Client: The target is a DUF2147 domain-containing protein from Chitinophagaceae: MKALLVSFAILTSAIAATAQDAAVGKWWTPKRDGQIEVFKATSGKYFGKLIWGKTPGKKDEKNPDPALRSRDLVGINLFTGFAYDADDKEWVDGKIYDPTSGKTYSCKLWLTDNNKVMNVRGYIGFSLLGRTEKFSRVE

The starting minibinder is: MSPYEQALEILRRRYGDELTEAIMEYARRILRAILEAQGYEGEELERRVDEEAREFLEDLGPLPDKEEAKRRLQ

The predicted pose of the binder on its target:
């Protein structure tokens, strides 16, 4: 009796956490030169922080704001402000910052391959005009 | 035919010439603002706007119907 109740509670908690939080976790960049940790902020929006990069100490030197160019790339948010869309099973209305170009684009993302691949589409205007990159879950 | 020219043909078939040009001008306007913020100007700015607009057309997303596309340009 007690073991069955504990098992049910654990399973219920895991199921309740999976739908909108499936994107949470660590992800390899497409070139595997960095890792991004996706997390849900207290606002209910999703963000992605660069937590590791292949080149230690690399700076945000392409940033359009000169005051930000000396900051470390590791630690900055590359994904910002995503909202979960349960109808389409996507995270939408976010932005992606690309530190190699200093450009920020509107962005949405969705998961494939049993939540092991994150498809990140940066776009201008609306998603018709965009480019999709694949991030791989860090196992 | 280049991926850019293929994409333009797809847009023209779906939307006609006038709306396709409006879509492309909308894209260029947004790219220009981004590139200006990075300090580009003059002929170099316009060359980069054109280059990047072409690159964004090479991976078109789902095509909304004509009325939805018009609404999104406003």
């Amino acid at each position: 009796m007690k073991a069955l109740l504990v098992s049910f509670a654990i399973l219920t908690s895991a199921i309740a956490a999976t739908a909108q939080d499936a994107a949470v976790g660590k992800w390899w960049t497409p070139k595997r030169d960095g890792q991004i940790e996706v997390f849900k902020a207290t606002s209910g929006k999703y963000f992605g922080k660069l937590i590791w990069g292949k080149t230690p100490g690399k700076k945000d030197e392409k940033n359009p704001d000169p005051a930000l160019r000396s900051r470390d790339l590791v630690g900055i948010n590359l994904f910002t402000g995503f909202a979960y869309d349960a109808d389409d099973k996507e995270w939408v209305d976010g932005k992606i910052y690309d530190p190699t170009s200093g450009k920020t684009y509107s962005c949405k993302l969705w998961l494939t391959d049993n939540n092991k691949v994150m498809n990140v589409r940066g776009y201008i205007g609306f998603s018709l005009l965009g480019r999709t990159e694949k991030f791989s879950r860090v196992e | 035919m280049s991926p850019y020219e293929q994409a333009l043909e797809i847009l023209r078939r779906r939307y006609g010439d006038e709306l396709t040009e409006a879509i492309m001008e909308y894209a260029r306007r947004i790219l220009r603002a981004i590139l200006e913020a990075q300090g580009y100007e003059g002929e170099e700015l316009e060359r980069r706007v054109d280059e990047e607009a072409r690159e964004f057309l090479e991976d078109l997303g789902p095509l909304p119907d004509k009325e939805e596309a018009k609404r999104r340009l406003q």

Where do they meet?

Consultant: On target strands carrying Lys103, Tyr105 and Arg121, and a largely hydrophobic loop from Ile124 to Leu129. The binder uses its second, third and fourth helices and the loop before the fourth. Residues numbered above 100 are the target's, the rest the binder's. All structures and binding effects here are computed, not measured.

Client: What would you expect from a first round with methionine in place of both Ile30 and Ile34, aspartate in place of Glu52 and tyrosine in place of Phe56?

Consultant: Weaker binding, likely, with no reliable pose. Glu52 forms a salt bridge with target Lys103, which shorter aspartate may struggle to reach, and tyrosine adds a hydroxyl to Phe56's mostly hydrophobic surroundings. The start remains our reference, the best design so far.

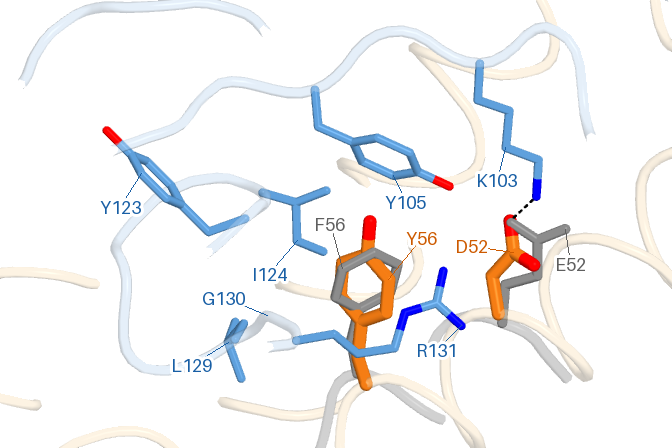
Tyrosine in place of Phe56 and aspartate in place of Glu52 near target Lys103 and Tyr105, with old side chains gray, new ones orange and target residues blue. Throughout, dashed lines are the polar contacts of just the one model drawn; the text follows the consensus of the predictions, so the two can differ.

Client: With glutamate in place of Ala37, Leu63 and Arg72, and methionine in place of Leu60, does it bind more or less avidly?

Consultant: Less avidly, by prediction, and its placement is uncertain. Leu60 and Leu63 lie against target Leu128, and Arg72 against Phe126. Those greasy partners probably suit glutamate poorly.

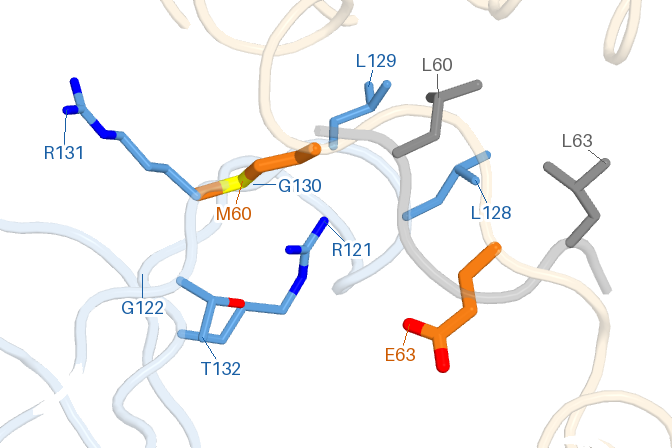
Methionine in place of Leu60 and glutamate in place of Leu63, overlaid on the reference pose near target Leu128.

Client: Might it bind more poorly with lysine in place of Met24, methionine in place of Ile34 and Gln38, and tyrosine in place of Arg72?

Consultant: No; it is predicted to bind far better, and becomes the reference. Met34 keeps contact with target Lys103 and Tyr105. Met38 stays against Lys103 but loses glutamine's hydrogen bond to the Ser101 backbone. Tyr72 meets Phe126 as arginine does, while position 24 has no steady contact either way.

Elsewhere, Phe56 gains a backbone hydrogen bond with target Gly130, and Leu57 settles against Leu129. Flexible methionines may help the binder seat better, but no single swap can take the credit.

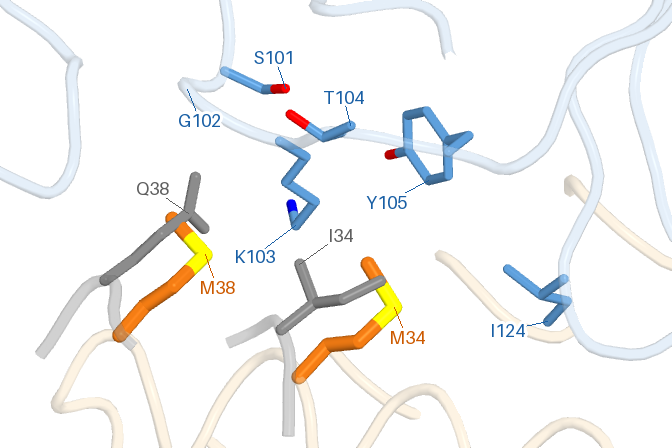
Methionine in place of Ile34 and Gln38, near target Ser101, Lys103 and Tyr105.

Client: What would you expect from lysine in place of Leu11, proline in place of Arg48, tryptophan in place of Phe56 and serine in place of Pro64?

Consultant: Expect far weaker binding, with no dependable pose. Removing Arg48 takes a like charge away from target Lys103, but proline may disrupt the third helix. Tryptophan may also overfill Phe56's space.

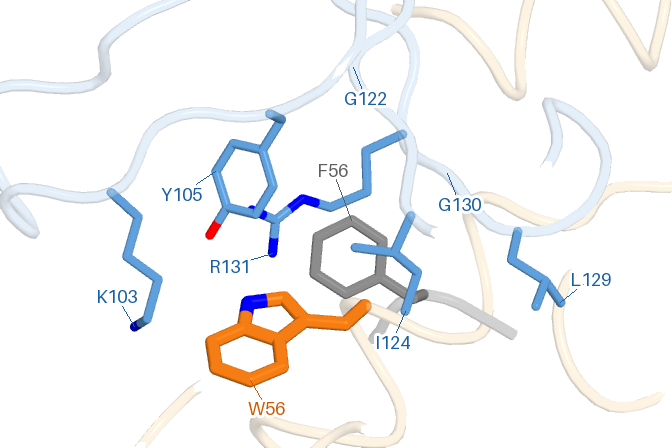
Tryptophan in place of Phe56, overlaid on the reference pose near target Tyr105 and Ile124.

Client: With glutamate in place of Tyr26, leucine in place of Phe56, phenylalanine in place of Leu60 and arginine in place of Tyr72, is binding more or less avid?

Consultant: Far less avid, the prediction says, and the pose is unresolved. All four original residues touch the target's hydrophobic loop, with Tyr26 covering Gly125, Phe126 and Leu129. Trading that ring for a charge is one plausible cost.

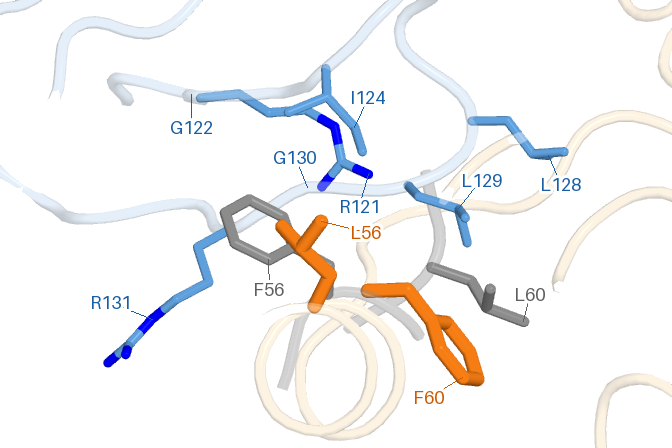
Leucine in place of Phe56 and phenylalanine in place of Leu60, near target Leu128 and Leu129.

Client: Might glutamine in place of Asp59 weaken binding?

Consultant: No; predicted binding is similar, and the reference stays. The salt bridge to target Arg121 and the contact with Arg131 go, but hydrogen bonds to Arg121 and Thr132 remain. The negative charge therefore seems dispensable.

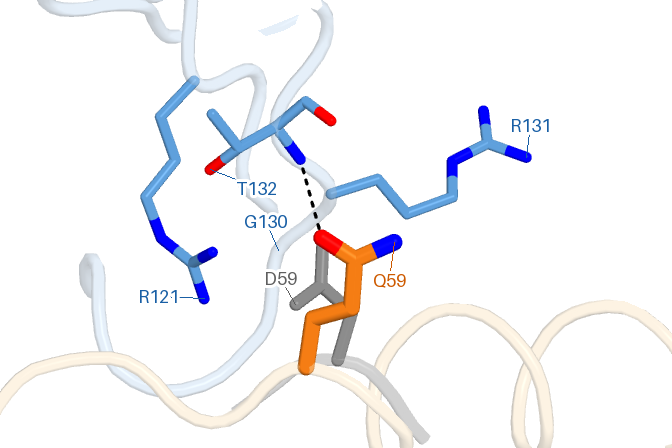
Glutamine in place of Asp59, near target Arg121, Arg131 and Thr132.

Client: What would you expect from histidine in place of Phe56?

Consultant: Expect much weaker binding. Histidine keeps the contacts with target Tyr105, Ile124, Leu129 and Gly130, backbone hydrogen bond included, and binder Leu35 gains one with Lys103. The contacts don't explain the drop; perhaps burying a more polar ring is costly.

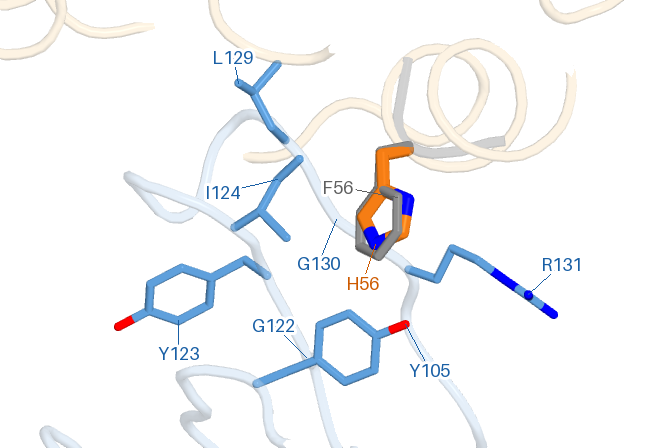
Histidine in place of Phe56, among target Tyr105, Ile124 and Leu129.

Client: With methionine in place of Leu57, does it bind more or less avidly?

Consultant: Apparently neither; modelled binding looks unchanged, so Leu57 stays. Methionine only grazes target Leu129, suggesting that leucine's closer contact adds little.

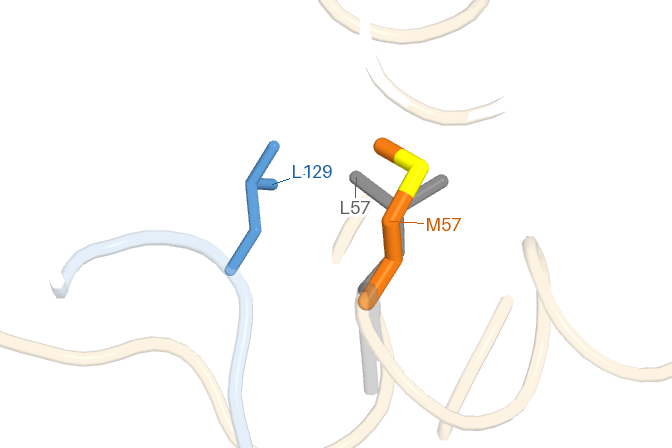
Methionine in place of Leu57, beside target Leu129.

Client: Might asparagine in place of Ile30 bind more poorly?

Consultant: Yes, poorer binding is expected. Isoleucine rests against target Ile124, whereas polar asparagine merely brushes Gly125. The lost hydrophobic contact is the likely cause.

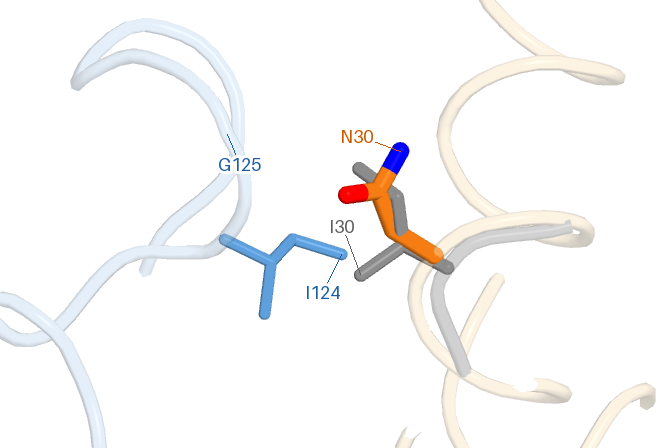
Asparagine in place of Ile30, near target Ile124 and Gly125.

Client: What about a round with valine in place of Leu11, glutamine in place of Met34 and Gly61, and alanine in place of Leu63?

Consultant: Expect far weaker binding, without a clear pose. Gly61 makes a backbone hydrogen bond with target Leu128, possibly in a shape that favors glycine. Glutamine at 34 also adds polarity where methionine meets Lys103 and Tyr105.

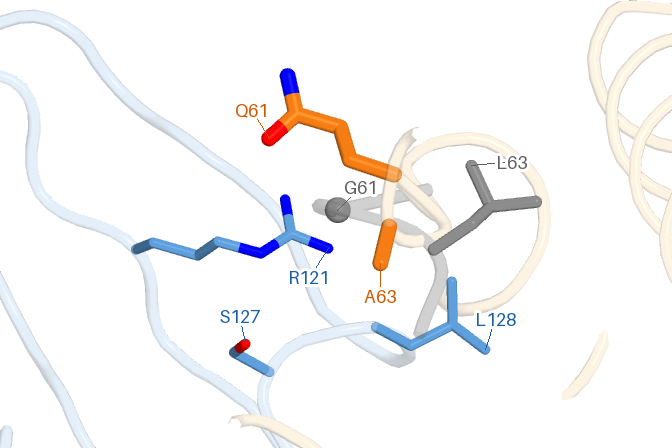
Glutamine in place of Gly61 and alanine in place of Leu63, overlaid on the reference pose near target Leu128.

Client: Is binding more or less avid with phenylalanine in place of Leu31 and Leu73, glycine in place of Leu35 and lysine in place of Asp59?

Consultant: Much less avid, as modelled, with no trustworthy placement. Lysine could repel target Arg121, Asp59's salt-bridge partner. Glycine may loosen the second helix, and phenylalanine at 31 may crowd Ile124.

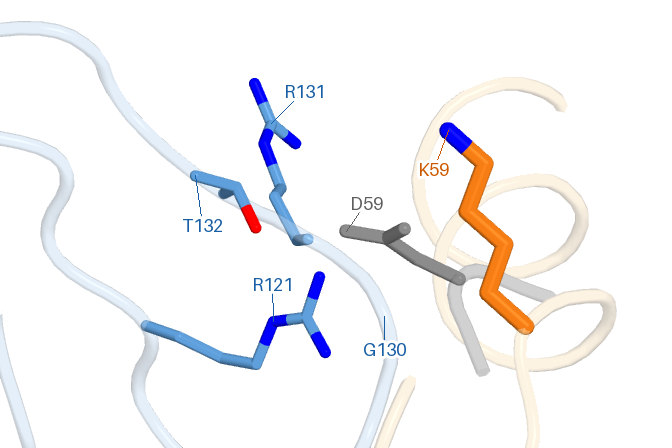
Lysine in place of Asp59, near target Arg121 and Arg131.

Client: Might leucine in place of Ala69 bind more poorly?

Consultant: No; better binding is predicted, and this becomes the reference. Alanine has no steady target contact, while leucine reaches Phe126, probably covering more of that hydrophobic ring.

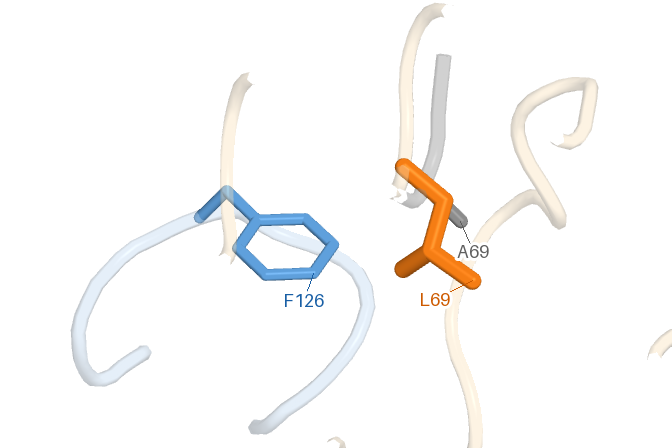
Leucine in place of Ala69, beside target Phe126.

Client: What would you expect from tyrosine in place of Ile23 and Glu55, glutamate in place of Met38 and threonine in place of Phe56?

Consultant: Far weaker predicted binding, and no settled pose. Tyrosine cannot keep Glu55's salt bridge with target Arg131, and small, polar threonine probably leaves Phe56's space underfilled.

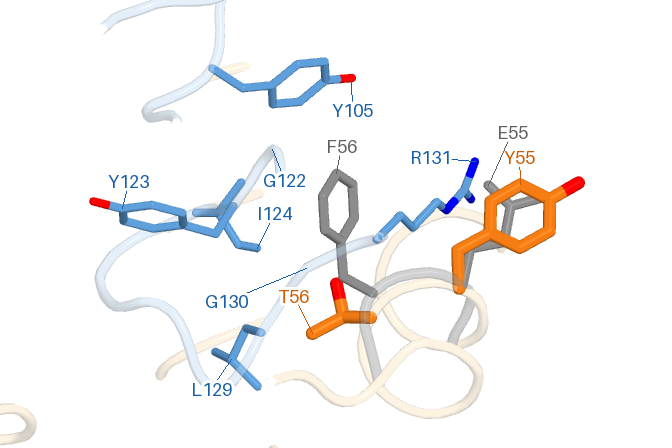
Threonine in place of Phe56 and tyrosine in place of Glu55, overlaid on the reference pose near target Tyr105 and Arg131.

Client: With arginine in place of Tyr72, does it bind more or less avidly?

Consultant: Apparently neither; computed binding is about the same, and Tyr72 stays. Both side chains lie against target Phe126, so tyrosine seems inessential, at least with Leu69 present.

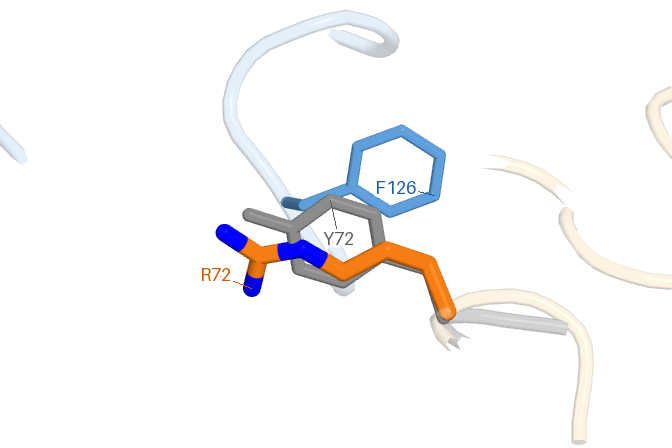
Arginine in place of Tyr72, beside target Phe126.

Client: Might binding suffer with leucine in place of Ile30, tyrosine in place of Leu31, glutamine in place of Met38 and tryptophan in place of Pro64?

Consultant: Yes, far poorer binding is expected, with the pose in doubt. Ile30 and Leu31 both touch target Ile124, so reshaping the pair may spoil that fit, though the other swaps could contribute.

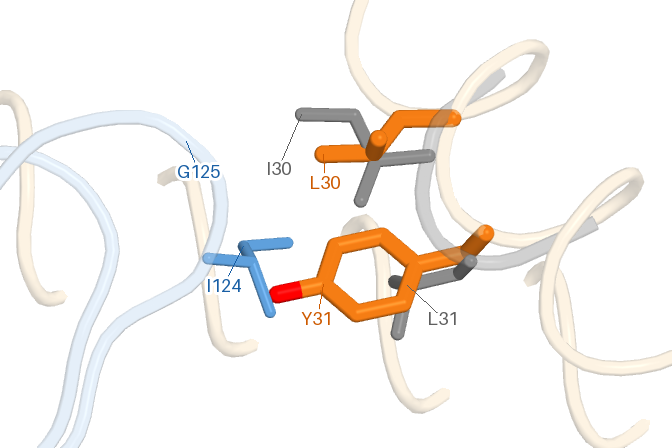
Tyrosine in place of Leu31 and leucine in place of Ile30, overlaid on the reference pose near target Ile124.

Client: What would you expect from methionine in place of Leu11, Tyr26 and Phe56, with glutamate in place of Met38?

Consultant: Expect much weaker binding. Met56 keeps target Ile124 and Leu129 but loses Tyr105 and Gly130, including the backbone bond. Met26 loses Gly125, while Glu38 still meets Lys103. Binder Leu57 and Asp59 also stop packing against Leu129 and Arg131, respectively. Methionine may lack the breadth of the rings it replaces.

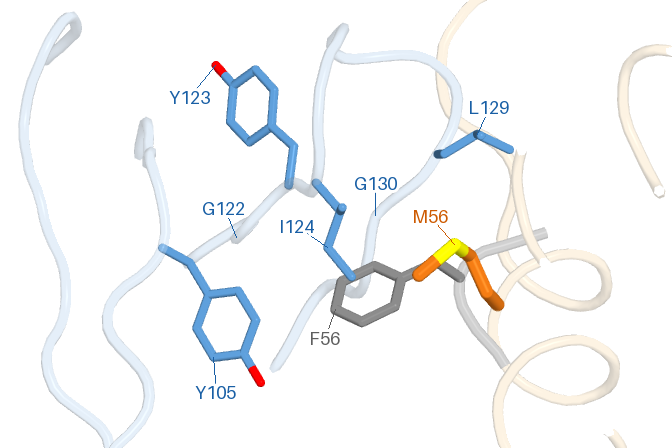
Methionine in place of Phe56, near target Tyr105, Ile124 and Gly130.

Client: With glutamate in place of Leu31 and Gly61, histidine in place of Phe56 and phenylalanine in place of Pro62, is binding more or less avid?

Consultant: Far less avid, by prediction, with no convincing pose. Histidine at 56 is already costly alone, and the glutamates would bring charge toward the target's hydrophobic Ile124 and Leu128.

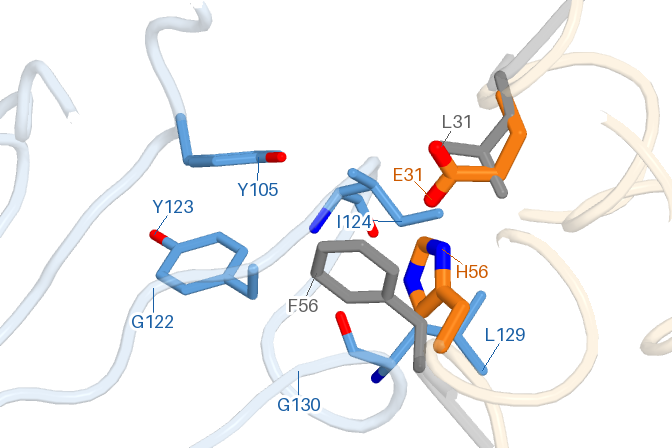
Histidine in place of Phe56 and glutamate in place of Leu31, overlaid on the reference pose near target Tyr105 and Ile124.

Client: Which design comes out best?

Consultant: The one carrying Lys24, Met34, Met38, Leu69 and Tyr72. It has a confidently modelled interface and is predicted to bind far better than the start: MSPYEQALEILRRRYGDELTEAIKEYARRILRAMLEAMGYEGEELERRVDEEAREFLEDLGPLPDKEELKRYLQ

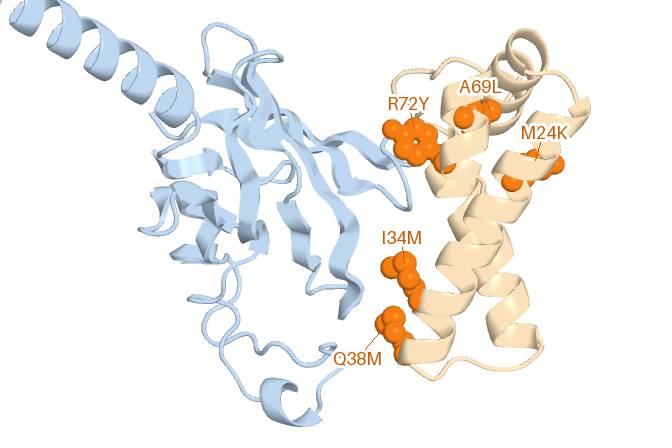
The final complex, with the target pale blue, the binder pale orange and side chains that differ from the start as orange spheres.

Client: So what does this target want from a binder?

Consultant: The predictions favor hydrophobic cover for its loop and the neighboring strands. Phenylalanine at binder position 56 looks central, touching target Tyr105, Ile124, Leu129 and Gly130. Every variant replacing it fares worse, though only histidine is tried alone. Single swaps also support isoleucine at 30 against Ile124 and leucine at 69 against Phe126.

Grouped swaps give less direct support for methionines at 34 and 38 along target Lys103, for Tyr26, Leu31 and Leu60 on the target loop, and for Gly61's backbone bond. The same goes for Glu52 and Glu55, which pair with Lys103 and Arg131. There is room for methionine at 57, glutamine at 59 or arginine at 72.

The predictions argue against polar side chains at 30 and 56 and, more tentatively, against acidic residues facing the hydrophobic loop, positive charge beside target Arg121, and proline or glycine within the binder's helices.